# Designing a minibinder against TusB, swap by swap

The target was the sulfurtransferase complex subunit TusB from the TACK group, and the sequence used may be a single domain of it.

Target sequence: MTSSCLYLISSKNEYGVKVALESDVNDKAICLIQDAVYLACKGPASKYIDDAIKRNIQIYVIEKDIVRRGLEKLINPSIKIINYSELIDLIFKYERVLNL

Starting minibinder, 86 residues: SDRERAFLRRMFYEDRDLFEAFMNLMADAIERAPREDFDEEQRRAIEFFAKMASASREELEEILDGLSEEEVQELYDGLIRILEEA

Structure prediction before any mutation:
């Protein structure tokens, strides 16, 4: 019944995170890429990210996208920073990968 | 090598969402990088992506099954280096 799913989110609006939170999948993780890395920053504008952290959903963010945008010191400490090689390893841990 | 082959097969042949995600990431990286900085390995990976993007599903399967272990490793390494260095 329940599969595992990794959600790749590339938009800086919170809709993708909301969809991932509301999914029926129990074993899930979120990886923020491209402009979605702004959602990984500390602040009240990230309420769905805060909710995901409270639910112990694993959240990852791509280092290259953070560095490109100058966000290194702003990232929520509960979010794990990974590179693309680590993203590929992560992709193999989940049965499905969906773009949101 | 088996892991890298499985990833290339999953990306190009089995998983449309993964393919689209990585094609977008590759396009961004290529647009942002100084074009003269790509080395031969990276250029081969770019050429491979272009070939796979235009191939039929039957051609994709044949190409993927026909790659030597050395070719798989070179293409995988080229992809990662494009994403991480651009």
């Amino acid at each position: 019944m329940t599969s595992s799913c990794l959600y790749l989110i590339s938009s800086k609006n919170e809709y993708g995170v909301k969809v991932a939170l509301e999914s029926d999948v129990n074993d899930k993780a979120i990886c923020l890429i491209q402009d979605a890395v702004y959602l990984a920053c500390k602040g009240p504008a990230s309420k769905y990210i805060d909710d995901a952290i409270k639910r112990n959903i694993q959240i990852y963010v791509i280092e290259k996208d953070i560095v490109r945008r100058g966000l290194e010191k702003l990232i929520n400490p509960s979010i794990k920073i990974i590179n693309y090689s680590e993203l590929i390893d992560l992709i193999f841990k989940y049965e499905r990968v969906l773009n949101l | 090598s088996d892991r890298e082959r499985a990833f290339l097969r999953r990306m190009f042949y089995e998983d449309r969402d993964l393919f689209e995600a990585f094609m977008n990431l590759m396009a961004d990286a290529i647009e942002r990088a100084p074009r003269e900085d790509f080395d031969e390995e990276q250029r081969r990976a770019i050429e491979f992506f272009a070939k796979m993007a235009s191939a039929s599903r039957e051609e994709l399967e044949e190409i993927l099954d026909g790659l030597s272990e050395e070719e798989v490793q070179e293409l995988y390494d080229g992809l990662i280096r494009i994403l991480e260095e651009a």

Every structure and every effect on binding described here came from computation, not from measurement.

## Polar contacts on helices 1, 2 and 5

The first design carried N24S, in the binder's helix 2, and outperformed the start in silico. N24 had only grazed the target's Q34, a loop residue, whereas the shorter serine formed a hydrogen bond with it. Further along the interface, the binder's D17 gained a hydrogen bond to the backbone of the target's N99.

There were losses too: binder R3 stopped packing against target D89, and the backbone of binder A86 let go of target K64. The new polar contacts presumably outweighed these, and the design became the current lead.

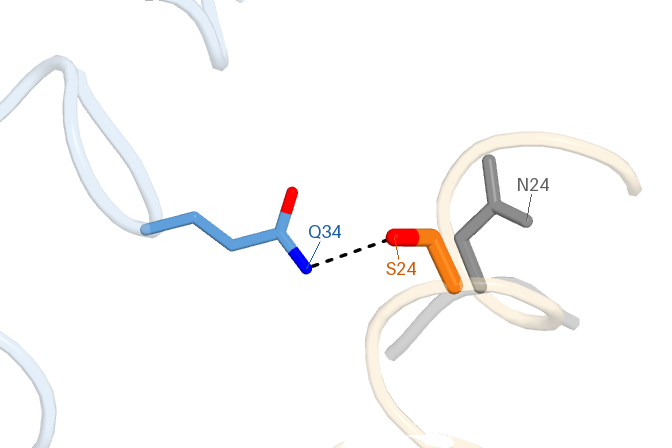
N24S beside the target's Q34, with the old side chain in gray, the new one in orange and target residues in blue. In every panel, a dashed line is a polar contact in that particular model; a bond that most other predictions lack is treated as absent in the text.

The pair E84I + A86L was strongly disfavored by the calculation. In the current lead, the binder's E84, near the end of helix 5, packed against the target's Y84 (the shared number is a coincidence) and hydrogen-bonded to that tyrosine's backbone. Its own backbone bonded to the target's K64. Binder A86, in the tail, only brushed target K64 and R68.

With both swaps in place, the binder had no reliable predicted position on the target. Isoleucine cannot make side-chain hydrogen bonds, which may have mattered, but this design could not separate the two changes.

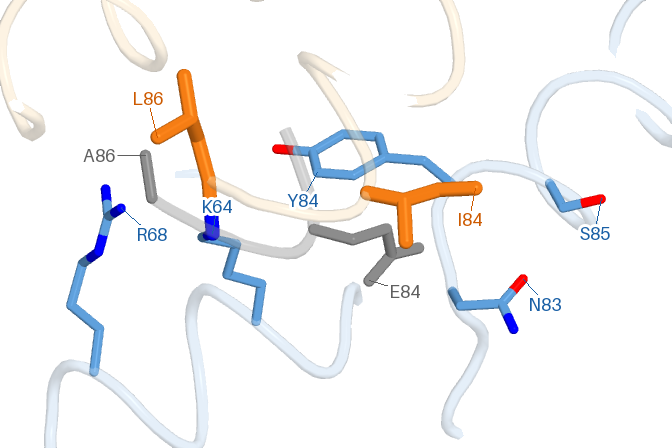
E84I + A86L, with the target's K64, R68, N83, Y84 and S85.

D17N, in helix 2, underperformed the current lead in silico. The aspartate had rested on the target's L98 and hydrogen-bonded to the backbone of N99, on the target's C-terminal strand. The asparagine version yielded no trustworthy model of the complex. The two side chains are nearly the same size, so the likely difference was chemical: a charged carboxylate accepts a hydrogen bond from a backbone NH more strongly than a neutral amide does.

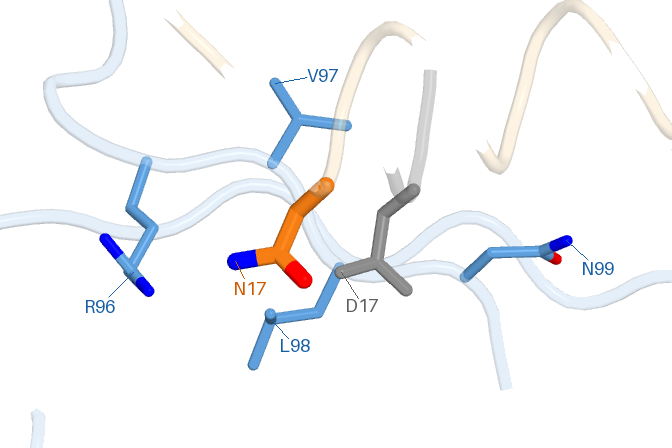
D17N next to the target's R96, V97, L98 and N99.

The calculation heavily disfavored R10I, in helix 1. The binder's R10 had reached across to hydrogen-bond with the backbone of the target's I91, and after the swap the binding arrangement became uncertain. Arginine is long and rich in hydrogen-bond donors, which suits an exposed backbone carbonyl. Isoleucine has neither the reach nor the donors, and that probably explains the drop.

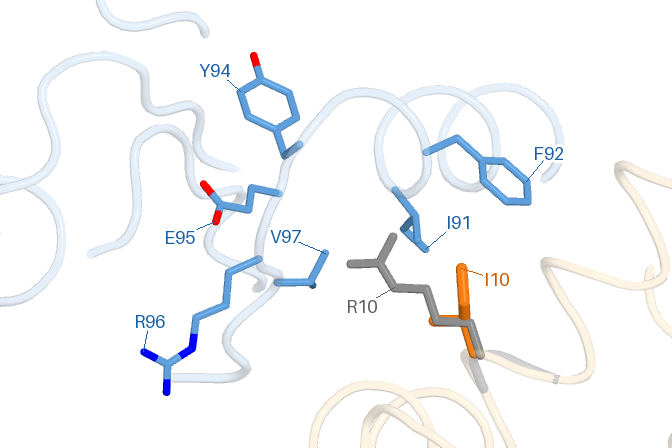
R10I with the target's I91, F92, Y94, E95, R96 and V97.

E84M also fell far short of the current lead in silico. Where the glutamate had engaged the target's K64 and Y84, no dependable placement of the binder remained. Methionine is about as long and flexible as glutamate, but it is a poor hydrogen-bonding partner. Since this swap came alone, it showed that position 84 was sensitive in its own right, plausibly because of its polar link to the target's backbone.

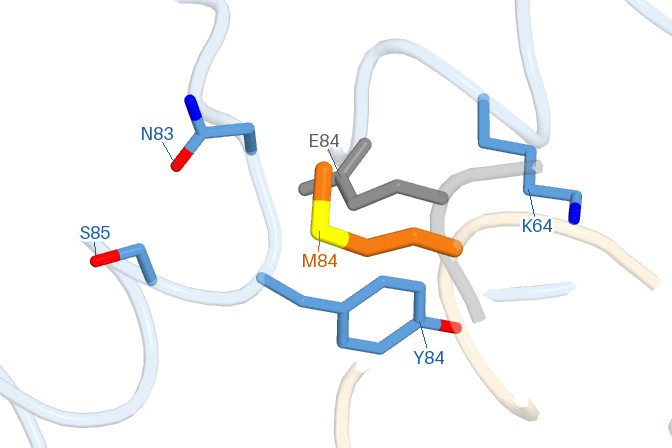
E84M near the target's K64, N83, Y84 and S85.

## From the I91 patch to the target's Y84

With L18V, in helix 2, the design outperformed the current lead by a wide margin in silico. Valine packed against the same target residues as leucine had, I91 and V97. The changes appeared nearby: binder R10 now also lay against I91, and binder F22 picked up contact with the target's L87.

One reading is that a shorter hydrophobic side chain still filled this spot while letting its neighbours settle closer to the target. The design took over as the current lead, carrying N24S and L18V.

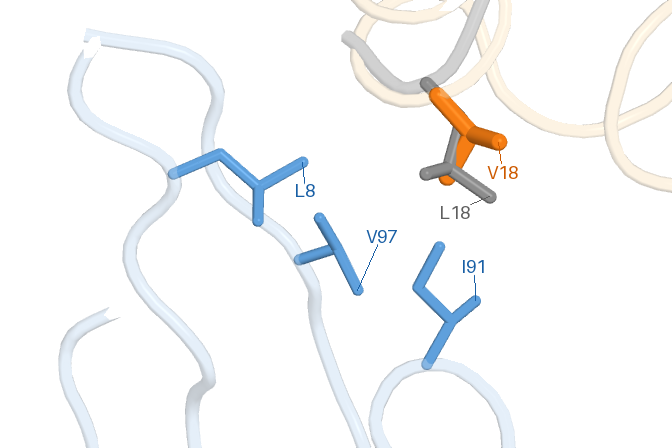
L18V among the target's L8, I91 and V97.

A similar trim in helix 4, L64V, was disfavored by the calculation. Neither leucine nor valine at this binder position made lasting contact with the target, so the interface offers no explanation. Valine is smaller and less comfortable in a helix, and the cost may have come from within the binder's own fold.

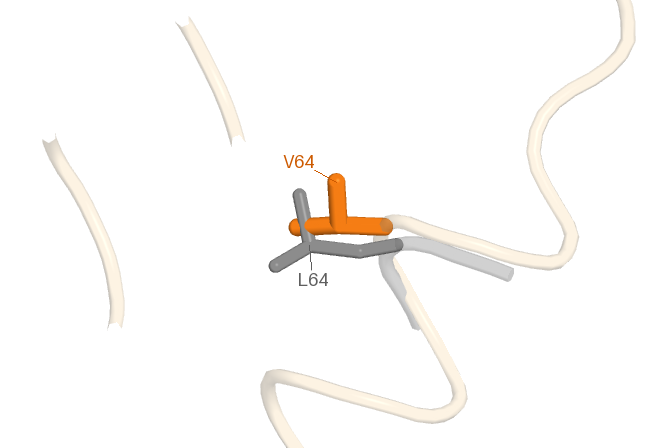
L64V in the binder, with no target residue close enough to draw.

E84N underperformed badly in silico. The asparagine still packed on the target's Y84 and still hydrogen-bonded to its backbone, and unlike the hydrophobic replacements it left the complex with a defined arrangement. However, the bond from the binder's backbone at position 84 to target K64 disappeared, as did one from the backbone of binder S24 to target Q34. The shorter side chain may have kept its hold only by shifting the binder, at the expense of other contacts.

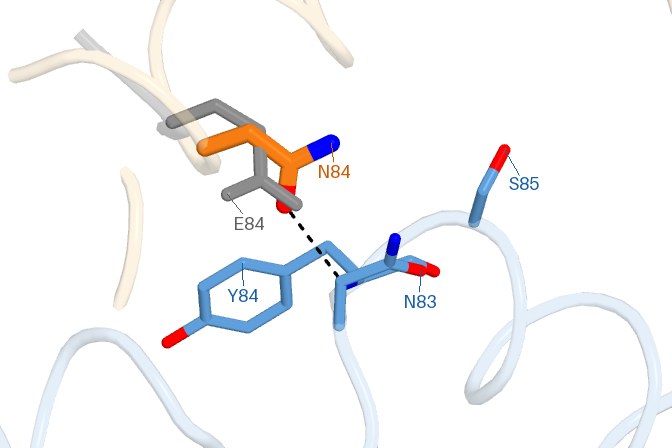
E84N beside the target's N83, Y84 and S85.

I80V, a turn earlier in helix 5, was disfavored as well. In the current lead, isoleucine made glancing contact with the target's Y84 and I88, while valine just reached I88. Removing a single methyl group probably thinned the hydrophobic cover over this patch, although the contacts were faint to begin with.

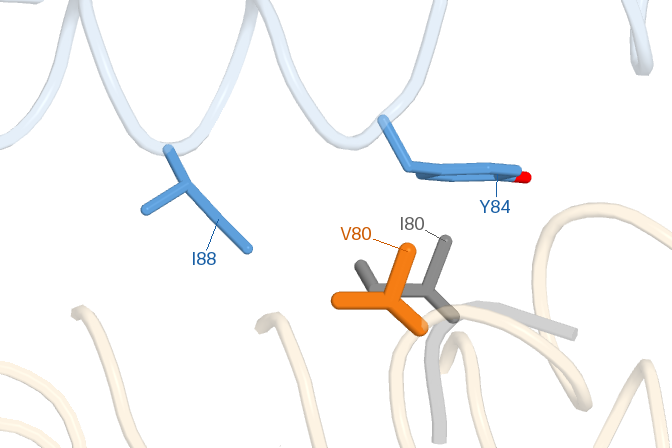
I80V facing the target's Y84 and I88.

The calculation came down hard against E84P. The glutamate's contacts with target K64 and Y84 gave way to a complex that could not be modelled with confidence. Proline has no polar side chain to offer the target's backbone, and it lacks the NH that a helix needs for its own hydrogen bonding. Either could have contributed, and the glutamate stayed in the current lead.

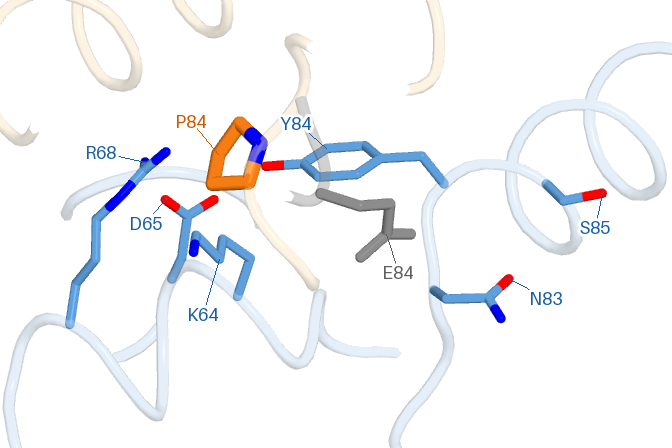
E84P, laid onto the earlier design's pose, with the target's K64, D65, R68, N83, Y84 and S85.

## The hydrophobic face of helices 1 and 2

F7D + D28I greatly underperformed the current lead in silico. The binder's F7, in helix 1, had packed against the target's I88 and F92, and D28, in helix 2, had hydrogen-bonded to the target's Q34. The double variant had no convincing docked arrangement.

Both swaps ran against the local chemistry, one putting a charge on a greasy patch and the other putting a hydrocarbon beside a polar partner. Their shares of the damage could not be told apart.

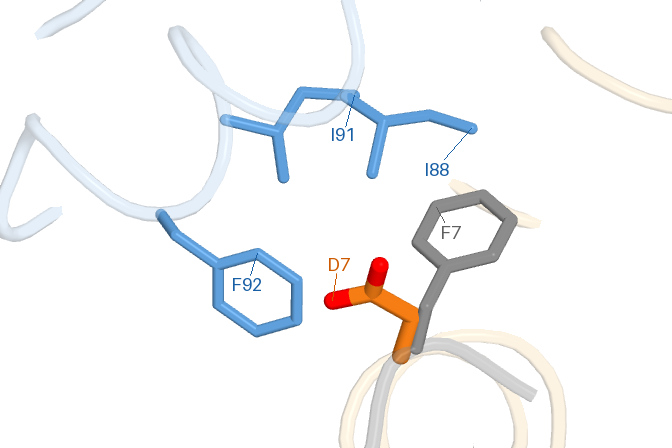
F7D, laid onto the earlier design's pose, with the target's I88, I91 and F92.

The combination L25A + E84N was favored by the calculation. In helix 2, L25 had packed against the target's I33, Q34 and Y84, whereas alanine touched only Y84. N84 kept the hydrogen bond to the backbone of that tyrosine but gave up the glutamate's packing on it and the backbone bond to K64. Around them, binder F22 gained contact with Y84, binder I80 packed onto I88, and the backbone of binder L83 took over the bond to K64. Binder D28 lost its hydrogen bond to Q34.

E84N alone had been far worse on this same background, so adding L25A reversed its result. Removing the leucine's bulk may have let the helices reseat around the target's Y84 in a way that suited the shorter asparagine. L25A was not tried alone, so its value without N84 is unknown. Both swaps went into the current lead.

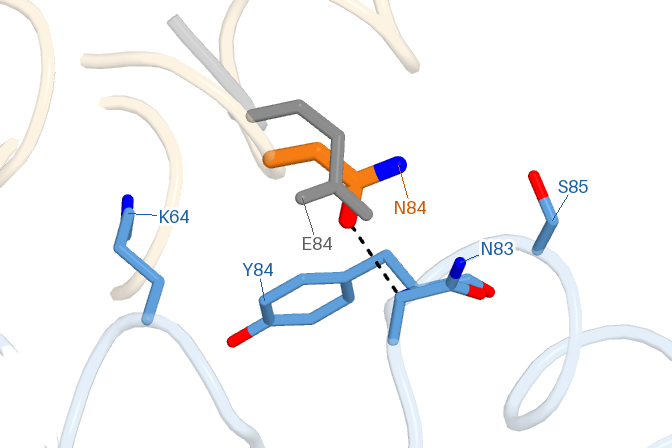
E84N, from the L25A + E84N design, with the target's K64, N83, Y84 and S85.

F22Y, in the middle of helix 2, was sharply disfavored by the calculation. Tyrosine packed against the same target residues as phenylalanine, namely Y84, L87, I88 and I91, so the contacts alone do not account for the result. A reasonable guess is that this snug, largely nonpolar site had little room for an added hydroxyl and no good partner for it.

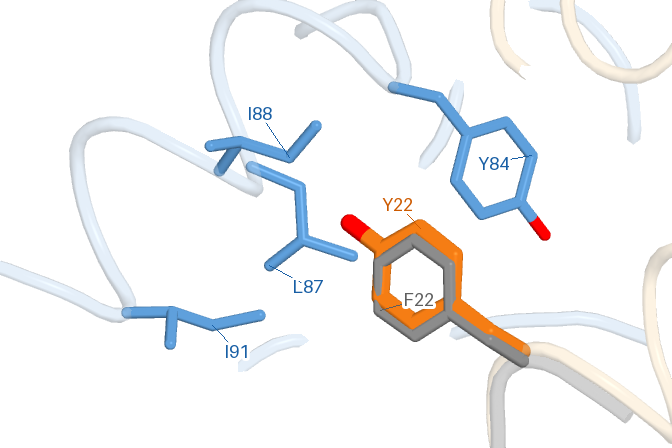
F22Y against the target's Y84, L87, I88 and I91.

A larger ring at the same position, F22W, likewise underperformed by a long way in silico. Tryptophan kept contact with target Y84, I88 and I91 but not with L87, and in helix 1 the binder's R3 came away from target F92. Tyrosine and tryptophan both add bulk and a polar group, which suggests that phenylalanine already filled the available space.

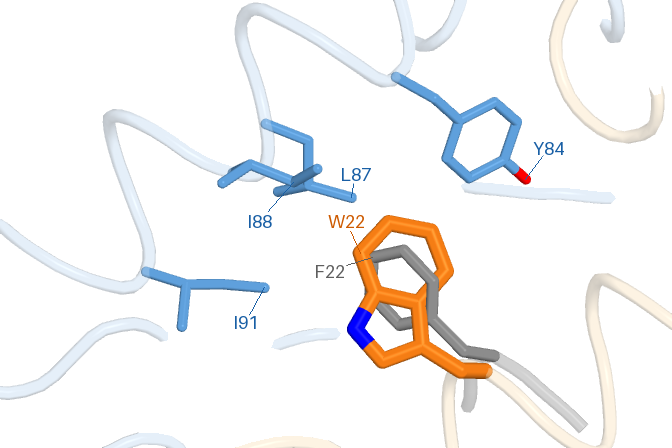
F22W against the target's Y84, L87, I88 and I91.

## The rim and the binder's outer surface

Two conservative swaps together, E47D + I82V, outperformed the current lead in silico. Position 47, in helix 3, had no persistent target contact as either acid. Position 82, in helix 5, only skimmed the target's K64 before and after. The one change noted at the interface was that binder I80 stopped packing on target I88.

The contacts do not explain this gain, and neither swap can be credited separately. Both were carried into the current lead.

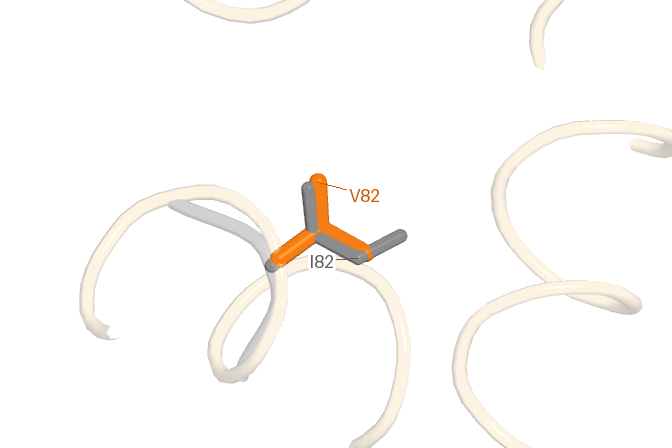
I82V, from the E47D + I82V design, with no target residue close enough to draw.

R3L + E20Y was disfavored by the calculation. Near the start of helix 1, R3 had formed a salt bridge with the target's D89 and packed on F92, and leucine preserved only the packing. In helix 2, position 20 just brushed the target's N99 whether it was glutamate or tyrosine. Elsewhere, binder R10 gained contact with target F92, while binder D17 lost its packing on target V97. The missing salt bridge is a plausible cause, though the two swaps were not tested apart.

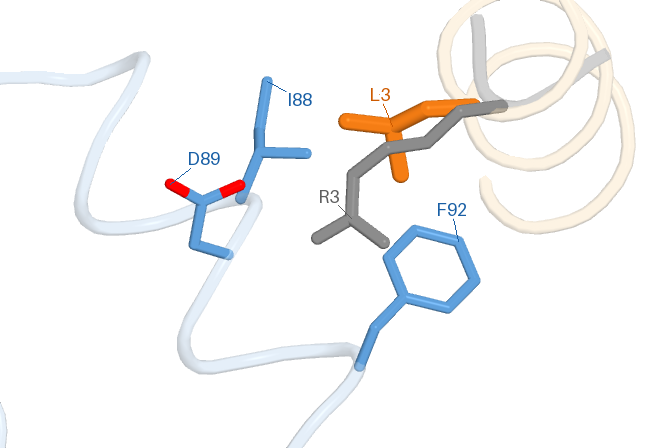
R3L, from the R3L + E20Y design, with the target's I88, D89 and F92.

With E70A + E74D, the design performed about the same as the current lead in silico. Both positions lie in helix 5, and neither engaged the target steadily before or after. Dropping one negative charge and shortening another acidic side chain apparently mattered little away from the interface, and the pair was not kept.

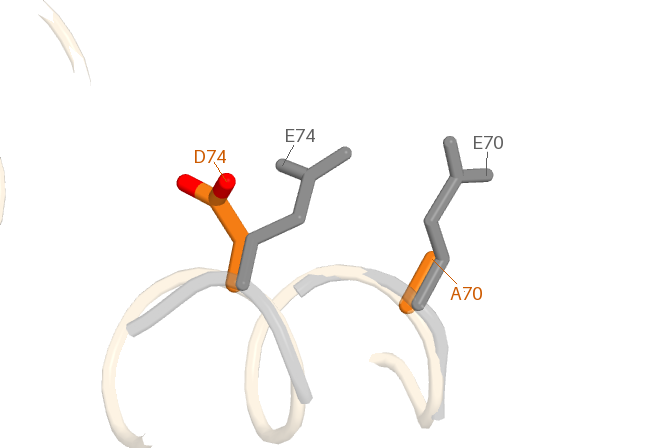
E70A + E74D in the binder, with no target residue close enough to draw.

A86F, at the binder's C-terminus, was neither favored nor disfavored by the calculation. Alanine and phenylalanine both hydrogen-bonded to the target's R68 through their backbone, a contact that needs no particular side chain. Binder I80 regained its packing on target I88, but the large ring found no partner of its own on the target. The current lead kept its alanine.

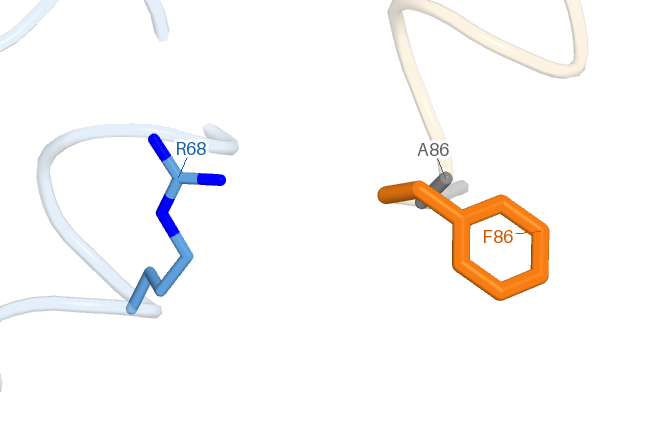
A86F next to the target's R68.

## What TusB wants from a binder

The best design overall carried L18V + N24S + L25A + E47D + I82V + E84N. It far outperformed the start in silico, and its interface was predicted with confidence.

Final sequence: SDRERAFLRRMFYEDRDVFEAFMSAMADAIERAPREDFDEEQRRAIDFFAKMASASREELEEILDGLSEEEVQELYDGLIRVLNEA

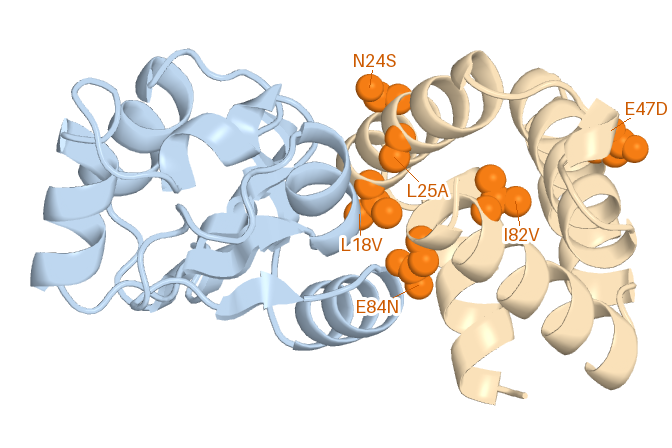
The whole final complex, with the target in pale blue, the binder in pale orange and the side chains that differ from the start as orange spheres.

The predictions favor a closely fitted hydrophobic centre over the target's Y84, I88, I91, F92 and V97. On the binder, that means phenylalanine at 22, valine rather than leucine at 18, and isoleucine rather than valine at 80. A6, F7, Y76 and L83 complete this face in the model, though none was varied alone.

Around that centre, the predictions favor polar side chains that meet the target's backbone: the binder's R10 at I91, D17 at N99 and position 84 at Y84. The last can be glutamate, or asparagine when accompanied by alanine at 25. Serine at binder position 24 suits the target's Q34, and the salt bridge from binder R3 to target D89 looks worth keeping.

The calculations argue against enlarging the binder's F22, neutralizing D17, putting a nonpolar residue at 10 or 84, and trimming L64 even though it lies off the interface. Above all, they favor a good fit over extra bulk, and judging a swap together with its neighbours, since the same asparagine at 84 was disfavored alone and favored alongside L25A.